A single leucine, set on a helix just ahead of a short loop, lies where the heavy chain (HC) and light chain (LC) of an antibody Fv meet their target, a DNA-binding Lrp family transcriptional regulator from Sulfitobacter.

Target sequence: MSTCVFIQIRCRPGTTYSVAEAIALREIHSELYSTSGDFDLMMKVYIPTDADVGVYINDNLLDIDGIERSLTTMTFKVF

Starting design: VH: QVQLVQSGAEVKKPGASVKVSCKAFGYKPTRYNIHWVRQAPGQGLEWVGWISYDDGKTNYAQKFQGRVTMTRDTSISTAYMELSRLRSDDTAVYYCARSPPFTAILHIWGQGTMVTVSS VL: DIQMTQSPSSVSASVGDRVTIACRASESLSYFLNWYQQRPGKAPQLLIYAASYLLSGVPSRFSGSGSGTDFTLTINSLQPEDFATYYCQQYYSEPLTFGGGTKLEIK

In silico complex, binder last:
Amino acid sequence: MSTCVFIQIRCRPGTTYSVAEAIALREIHSELYSTSGDFDLMMKVYIPTDADVGVYINDNLLDIDGIERSLTTMTFKVF
Amino acid sequence: QVQLVQSGAEVKKPGASVKVSCKAFGYKPTRYNIHWVRQAPGQGLEWVGWISYDDGKTNYAQKFQGRVTMTRDTSISTAYMELSRLRSDDTAVYYCARSPPFTAILHIWGQGTMVTVSS
Amino acid sequence: DIQMTQSPSSVSASVGDRVTIACRASESLSYFLNWYQQRPGKAPQLLIYAASYLLSGVPSRFSGSGSGTDFTLTINSLQPEDFATYYCQQYYSEPLTFGGGTKLEIK
């Protein structure tokens, strides 16, 4: 079982492509997009139901060089 | 953890064909390419081409164009490389390796398949 | 096709040494260069991507630098397990091409 979350990522200028490469090599995302606005990347992730979401993100994402901040959006119901 | 497991060693005569398989285990649903890279005994690495696992699109090195065919069967998580009209200088270990679809960084490699072409 | 030239072709060094391996491209790659380690009888393993980014789980004694046509792999404080052949690989354009390899022998 897994929980779907969306994660927006702001990258240091000039690092967006290398951050995308790092994310892809970890194979944690189901979808990954470049975006406009305050964030540079949007990813869809299925996190194991028995995992702490904050710990999972910290262990699998936040040590990537170039990430300045992230915003995680939890989901509750699919319509 | 994703693993790529390849088919066993092959011995072929000149003029024959060989089909090597590369099966993914521990796969999570993501888009990726499977590359094929070969290494002749005592030699360096030579890129053969790639197949997009998602849509089956291929790109082959010019040296192999017309002799190589790459396919995949998504129902069994397996990619294939077939090389025809084999010559003695096709003797090599053939590796499959996986990359993200937008960048050719070969992160995960199969164990290799020895193909020997001899009279 | 982009030609990749590695030097030296082999190097012998002692545990604890600092070793530097060079890779030169016939055209600018920007930063699109990978480094691989291959132990005898094994498949290559990715160490560094995009010239300088260390793959998660690779020891911090490995580092990469360079851009354009000149790239280096550095191993600080060489360990016995670092005995292997090292390859650079460009991914700026297809066909993908590898350097000829550098065999690292530990005294």

Residues are numbered sequentially along each chain, not by an antibody scheme. Binder residues carry the prefix HC or LC, and all others belong to the target. Every structure and change in binding described here is computed, and none is confirmed by measurement.

In the starting design that leucine, Leu25, is surrounded by HC Pro100, HC Ile105 and HC His107 of CDR-H3, together with LC Tyr49 and LC Leu55. Along the same helix, HC Phe102 lies against Tyr17, Ala20, Glu21 and Ala24, while HC Thr103 and LC Tyr91 hydrogen-bond to Glu21. In the loop, Glu27 forms a salt bridge with HC Arg98.

## Variant 1: LC positions 49 and 50

In simulations of the complex, the variant with LC Tyr49→Lys and LC Ala50→Asn is predicted to bind far less favorably than the starting design. The framework tyrosine originally rests on Ala22 and Leu25, and the neighboring CDR-L2 alanine grazes Glu21. The variant cannot be placed reliably on the target, so its contacts are unknown, and the loss cannot be assigned to either mutation.

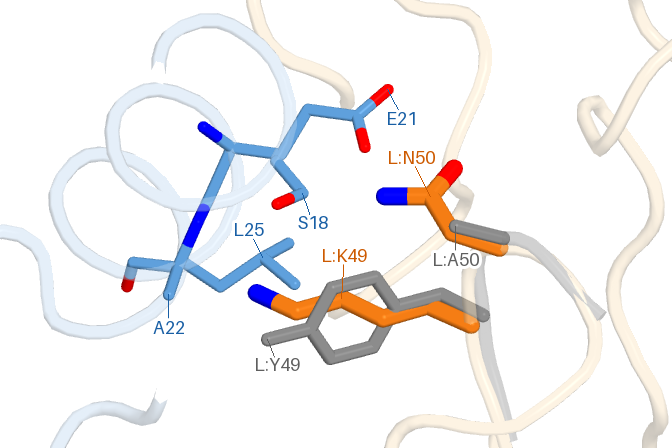
LC Tyr49→Lys and LC Ala50→Asn are overlaid on the earlier pose, with old side chains in gray, new ones in orange, and target Ser18, Glu21, Ala22 and Leu25 in blue. Here and below, any dashes link polar atoms that lie close in one sampled model; the text counts only contacts that most of the models share.

## Variant 2: LC position 49

It would seem that LC Tyr49→Gln alone leaves predicted affinity far lower than that of the starting design. A flexible polar amide replaces the ring that covers Ala22 and Leu25, and it may suit this nonpolar patch poorly. Again no dependable binding geometry emerges to test the idea, and the starting design is kept.

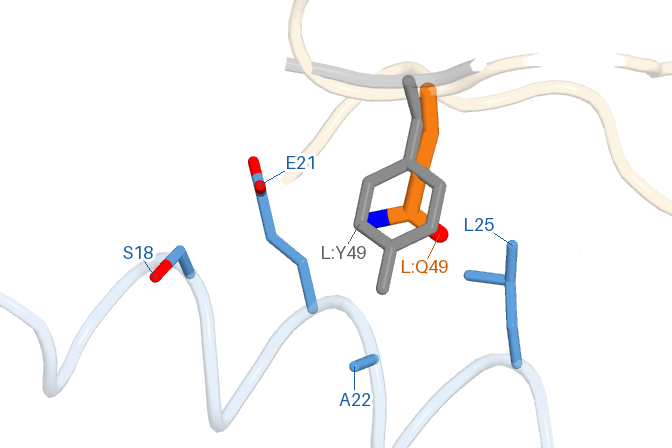
LC Tyr49→Gln is shown beside target Ser18, Glu21, Ala22 and Leu25.

## Variant 3: HC position 30

The HC Thr30→Lys variant looks, in the model, like a better binder than the starting design. The CDR-H1 threonine only brushes His29. The lysine lies against Glu31, and its backbone hydrogen-bonds to that of Ser30, so the loop now engages a target strand. Any side chain could in principle support a backbone bond, but a long one resting on Glu31 may help position it. The mutation is carried forward.

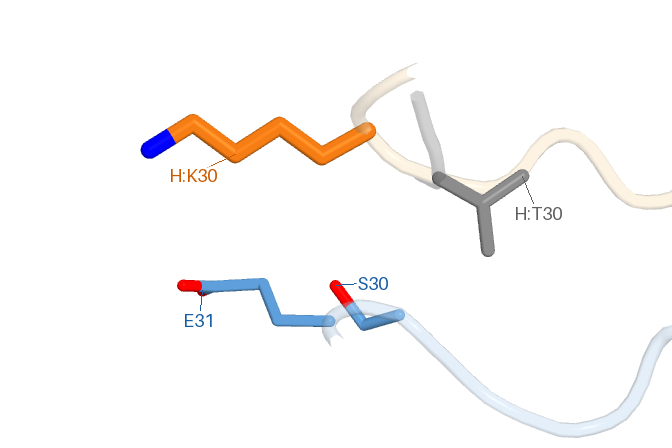
HC Thr30→Lys is shown with target Ser30 and Glu31, with the old binder superposed on the new pose.

## Variant 4: LC position 49

LC Tyr49→Ile is predicted to be strongly detrimental to binding, relative to the best design so far. Isoleucine touches Leu25 just as the tyrosine does, but LC Tyr91 loses its hydrogen bond to Glu21. A nonpolar side chain is therefore not sufficient here, and the change in shape may disturb how the nearby light chain sits.

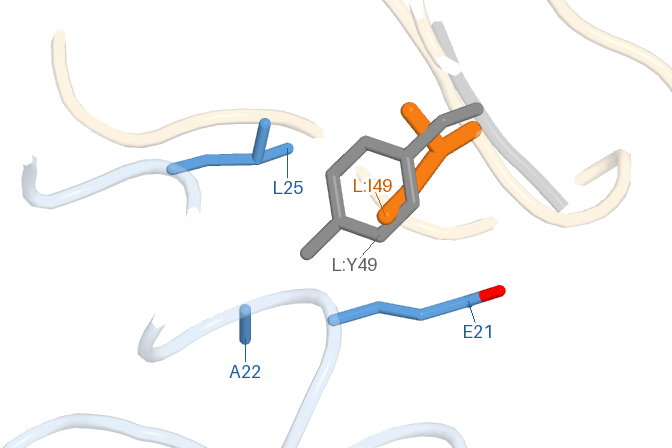
LC Tyr49→Ile appears with target Glu21, Ala22 and Leu25.

## Variant 5: HC position 105

In simulations, the HC Ile105→Val variant is computed to bind about as favorably as the best design so far. Shorter by one carbon, valine still reaches Leu25 but no longer Glu21. Elsewhere HC Pro29 meets Glu27 and HC Thr103 gains a hydrogen bond to Tyr17, which may offset the loss. Isoleucine is retained.

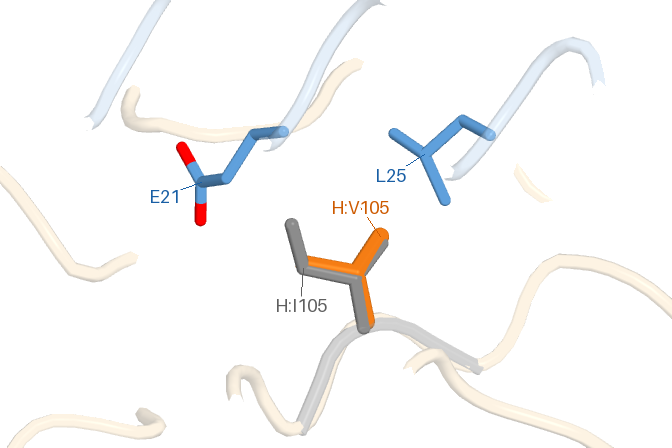
HC Ile105→Val is drawn with target Glu21 and Leu25.

## Variant 6: HC positions 27 and 102

Together, HC Tyr27→Arg and HC Phe102→Tyr seem to leave computed affinity far below that of the best design so far. HC Tyr27, in CDR-H1, lies along Glu27, Ile28 and His29 and hydrogen-bonds to the target backbone from Ile28 to Ser30. Arginine trades all this for a hydrogen bond to Tyr56.

In CDR-H3, the new tyrosine keeps neither the phenylalanine's helix packing nor its backbone hydrogen bond to Tyr17. Glu21 also loses its packing with HC Thr103 and its bond to LC Tyr91. Two regions change at once, so their costs cannot be separated.

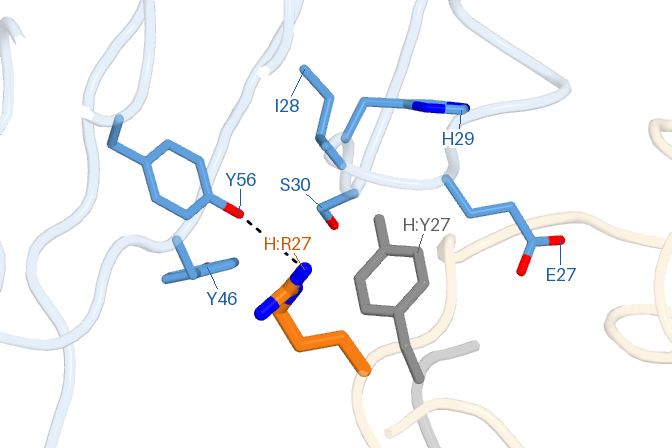
HC Tyr27→Arg is shown among target Glu27, Ile28, His29, Ser30, Tyr46 and Tyr56.

## Variant 7: HC positions 30 and 103

The variant with HC Lys30→Ala and HC Thr103→Ala is modelled as a worse binder than the best design so far. HC Ala30 touches His29 instead of the strand, and HC Ala103, lacking a hydroxyl to bond with Glu21, only skims that residue and Tyr17. HC Tyr27 also loses part of its hold on the loop. New contacts from LC Tyr49 to Glu21 and LC Tyr53 to Ser18 apparently fail to compensate, and either mutation could be responsible.

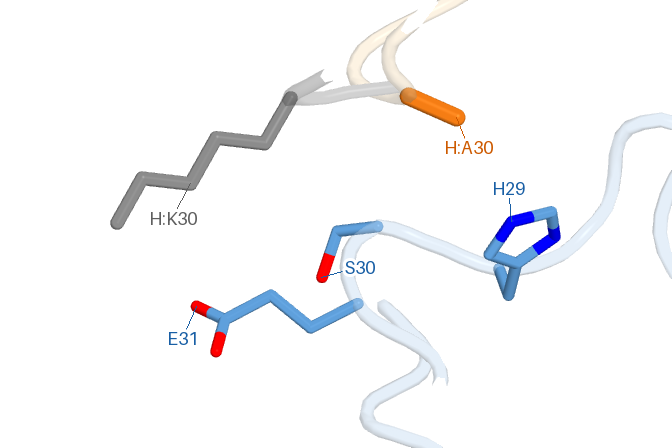
HC Lys30→Ala appears beside target His29, Ser30 and Glu31.

## Variant 8: HC position 108 and LC position 92

HC Ile108→Arg with LC Tyr92→Lys is expected to benefit binding, relative to the best design so far. At the end of CDR-H3, isoleucine hardly reaches Glu27, whereas arginine lies against it and forms a salt bridge, a natural pairing for a carboxylate. LC position 92, in CDR-L3, has no lasting target contact with either side chain. The contacts point to the arginine, although this pair alone cannot establish that. Both mutations are carried forward.

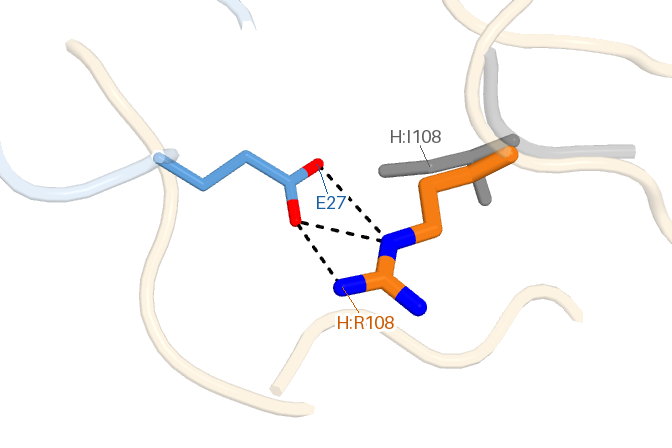
HC Ile108→Arg is shown with target Glu27.

## Variant 9: HC positions 32 and 107

In simulations, the variant with HC Tyr32→His and HC His107→Tyr is predicted to bind less favorably than the best design so far. HC position 32 has no stable target contact before or after. HC Tyr107 keeps the histidine's packing on Leu25 and Glu27 and adds a hydrogen bond to Glu27, which HC Pro29 now touches too. These contacts do not explain the decline.

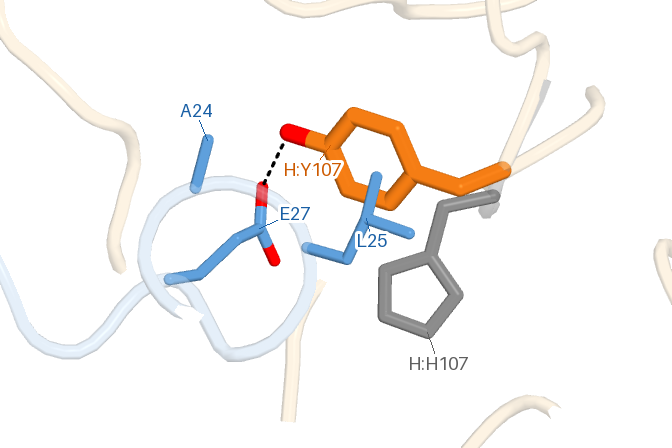
HC His107→Tyr is drawn beside target Ala24, Leu25 and Glu27.

## Variant 10: LC position 53

It would seem that LC Tyr53→Gly leaves predicted affinity higher than that of the best design so far. This CDR-L2 tyrosine only grazes Ser18, and glycine makes no persistent contact, but nearby LC Tyr49 regains its packing on Ala22. Removing a bulky, little-used ring, or freeing the backbone, may let the light chain settle against the helix. The glycine is carried forward.

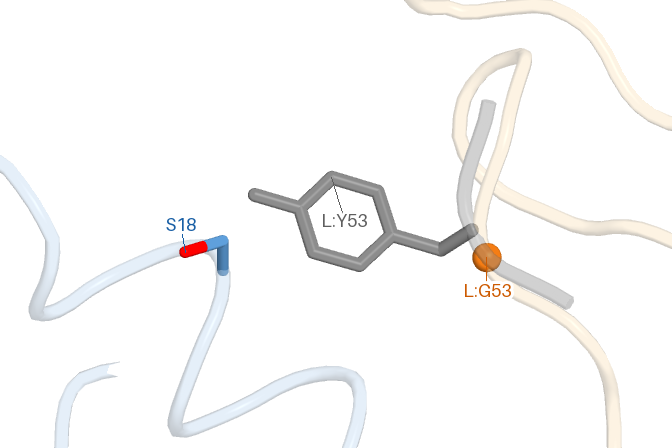
LC Tyr53→Gly appears with target Ser18.

## Variant 11: HC position 27

The HC Tyr27→Arg variant looks, by prediction, like a worse binder than the best design so far. Tyrosine covers Glu27, Ile28 and His29 and hydrogen-bonds to both the backbone and side chain of His29. Arginine merely brushes Tyr46, and LC Tyr49 slips off Ala22. Despite the nearby glutamate, this loop seems to suit a flat ring with a hydroxyl better than a flexible, positively charged chain.

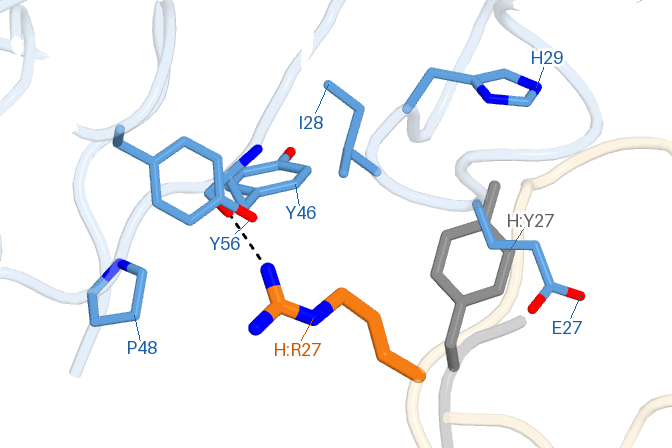
HC Tyr27→Arg is shown with target Glu27, Ile28, His29, Tyr46, Pro48 and Tyr56.

## Variant 12: HC position 108

The reversion HC Arg108→Ile is computed to be detrimental to binding, relative to the best design so far. The salt bridge and packing with Glu27 give way to a glancing touch. Because LC Lys92 stays in place, this comparison isolates the arginine and supports its contribution to the gain in variant 8.

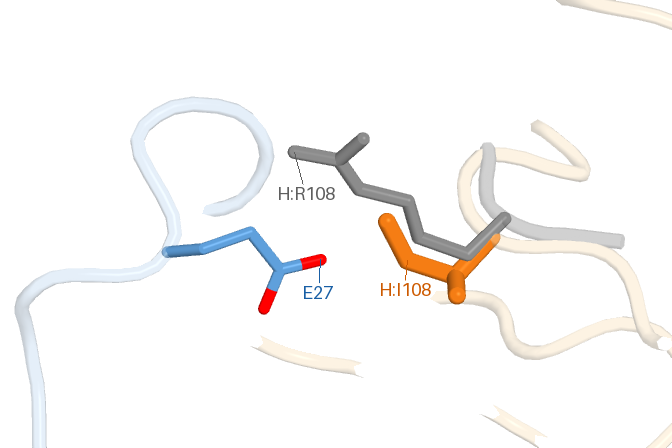
HC Arg108→Ile is drawn next to target Glu27.

## Variant 13: HC position 27 and LC position 55

In simulations, the variant with HC Tyr27→Gln and LC Leu55→Val is expected to bind less favorably than the best design so far. Glutamine keeps none of the tyrosine's loop contacts, the shorter valine in CDR-L2 loses Leu25, and HC His107 loses a hydrogen bond to Glu27. HC Lys28 now touches Ile28, while HC Lys30 forms a salt bridge with Glu31 but also approaches the like-charged Lys44. Each mutation removes packing, so both may contribute.

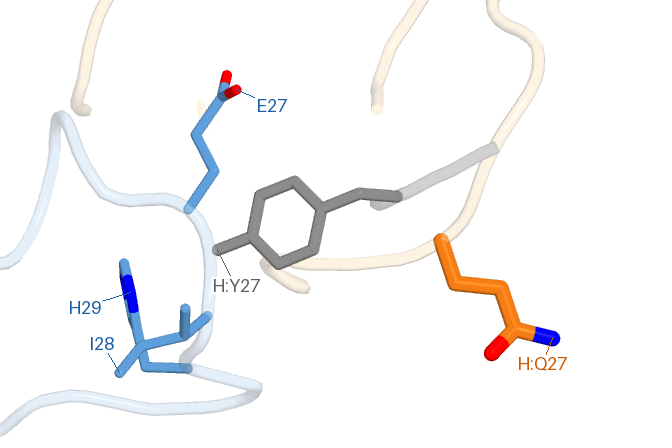
HC Tyr27→Gln appears alongside target Glu27, Ile28 and His29.

## Variant 14: HC positions 107 and 108

HC His107→Tyr with HC Arg108→Ile appears to leave modelled affinity lower than that of the best design so far. Tyrosine reproduces the histidine's contacts with Leu25 and Glu27, but isoleucine gives up the salt bridge. HC Pro29 gains contact with Glu27 and HC Pro100 with Leu25, while HC Tyr27 loses a hydrogen bond to His29 and LC Tyr49 leaves Ala22. Since the isoleucine is unfavorable alone, the result says little about the tyrosine.

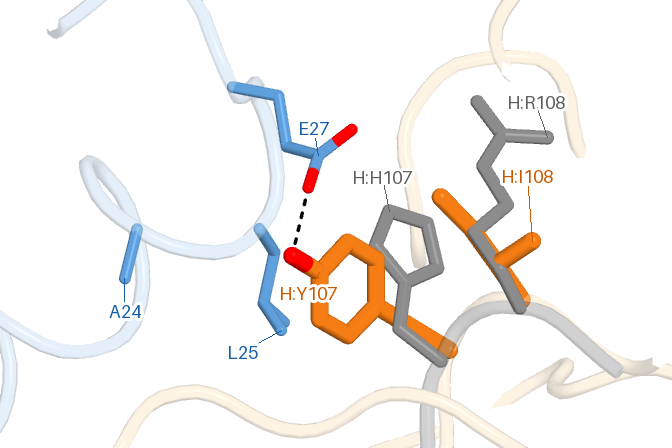
HC His107→Tyr and HC Arg108→Ile are shown with target Ala24, Leu25 and Glu27.

## Variant 15: HC position 108

The HC Arg108→His variant looks, in the model, like neither a better nor a worse binder than the best design so far. Histidine still lies against Glu27, with a hydrogen bond in place of the salt bridge. Read alongside the isoleucine result, this suggests that close polar contact matters more than a full positive charge. Arginine is retained.

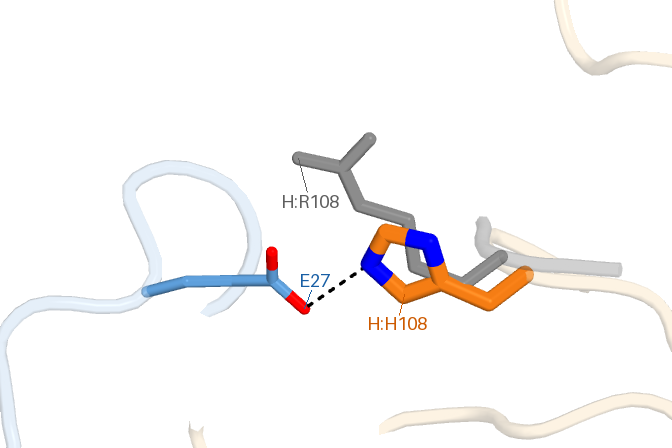
HC Arg108→His is drawn with target Glu27.

## Variant 16: LC position 49

LC Tyr49→Ala is predicted to be roughly neutral for binding, relative to the best design so far. Alanine loses Ala22 and scarcely reaches Leu25, so the ring's packing seems dispensable in this design. The contacts do not explain the contrast with glutamine and isoleucine. Those were tested in earlier designs that still had LC Tyr53, among other differences, so the surrounding sequence may matter. Tyrosine stays.

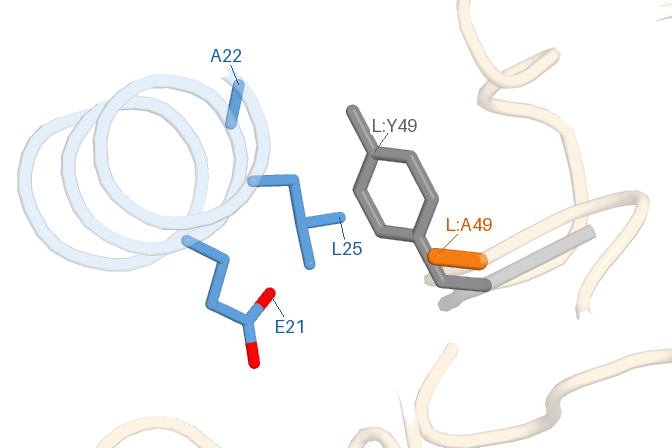
LC Tyr49→Ala appears beside target Glu21, Ala22 and Leu25.

## Variant 17: HC position 103 and LC position 49

In simulations, the variant with HC Thr103→Ser and LC Tyr49→Val is computed to bind about as favorably as the best design so far. Serine preserves the hydroxyl, keeps the bond and packing with Glu21, and adds a hydrogen bond to Tyr17. Valine holds Leu25 but not Ala22. Both may be tolerated, or their effects may cancel, and neither is carried forward.

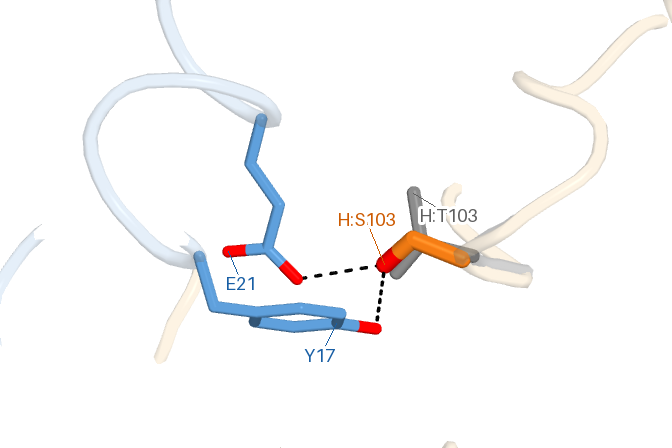
HC Thr103→Ser is shown with target Tyr17 and Glu21.

## Variant 18: HC position 107

It would seem that HC His107→Gly leaves predicted affinity far lower than that of the best design so far. Histidine spans Leu25 and Glu27 and hydrogen-bonds to the latter, whereas glycine keeps only a faint touch on Leu25. HC Tyr27 exchanges a bond to His29 for bonds to the backbone of Ile28 and Ser30, and HC Lys30 gains a salt bridge with Glu31. The missing side chain, and perhaps a looser CDR-H3, probably outweigh these gains.

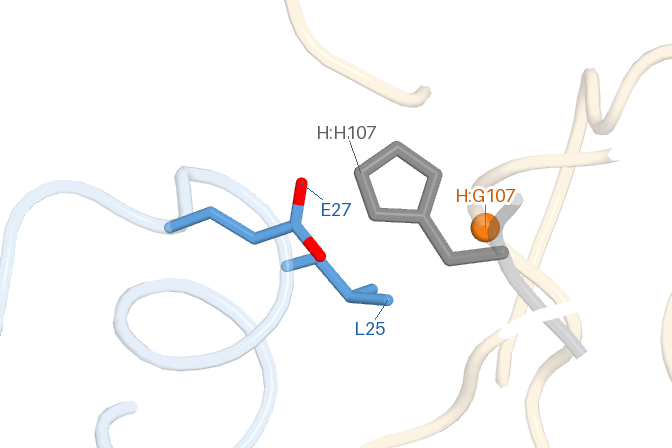
HC His107→Gly is drawn beside target Leu25 and Glu27.

## The resulting design

The best design overall is variant 10, which carries HC Thr30→Lys, HC Ile108→Arg, LC Tyr53→Gly and LC Tyr92→Lys. It is predicted to bind far better than the starting design, and its interface is modelled with confidence.

Final sequence: VH: QVQLVQSGAEVKKPGASVKVSCKAFGYKPKRYNIHWVRQAPGQGLEWVGWISYDDGKTNYAQKFQGRVTMTRDTSISTAYMELSRLRSDDTAVYYCARSPPFTAILHRWGQGTMVTVSS VL: DIQMTQSPSSVSASVGDRVTIACRASESLSYFLNWYQQRPGKAPQLLIYAASGLLSGVPSRFSGSGSGTDFTLTINSLQPEDFATYYCQQYKSEPLTFGGGTKLEIK

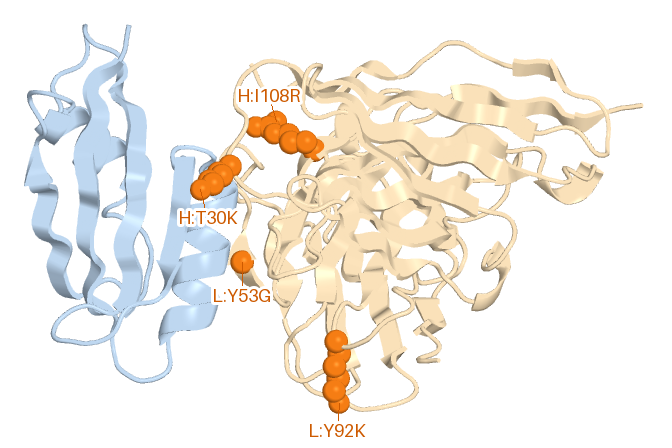
The whole final complex shows the target in pale blue, the binder in pale orange, and the side chains that differ from the start as orange spheres.

## What this target wants from a binder

At the target's loop and strand, the predictions favor tyrosine at HC 27 to cover Glu27 through His29, and lysine at HC 30 to engage Ser30 and Glu31. Around Glu27 they favor polar partners to accompany HC Arg98: arginine or histidine at HC 108, and histidine at HC 107, which also reaches Leu25.

On the helix, the favored design surrounds Leu25 with nonpolar side chains such as HC Ile105 and LC Leu55, lays HC Phe102 across Tyr17 to Ala24, and offers Glu21 the hydroxyls of HC Thr103 and LC Tyr91. Valine serves about as well at HC 105, while the others are not tested singly. At the edge of the site, glycine is preferred to tyrosine at LC 53.

The predictions argue against arginine at HC 27, glycine at HC 107 and isoleucine at HC 108. At LC 49, tyrosine is the cautious choice, since alanine is tolerated in the final design but glutamine and isoleucine carry large predicted costs in earlier ones.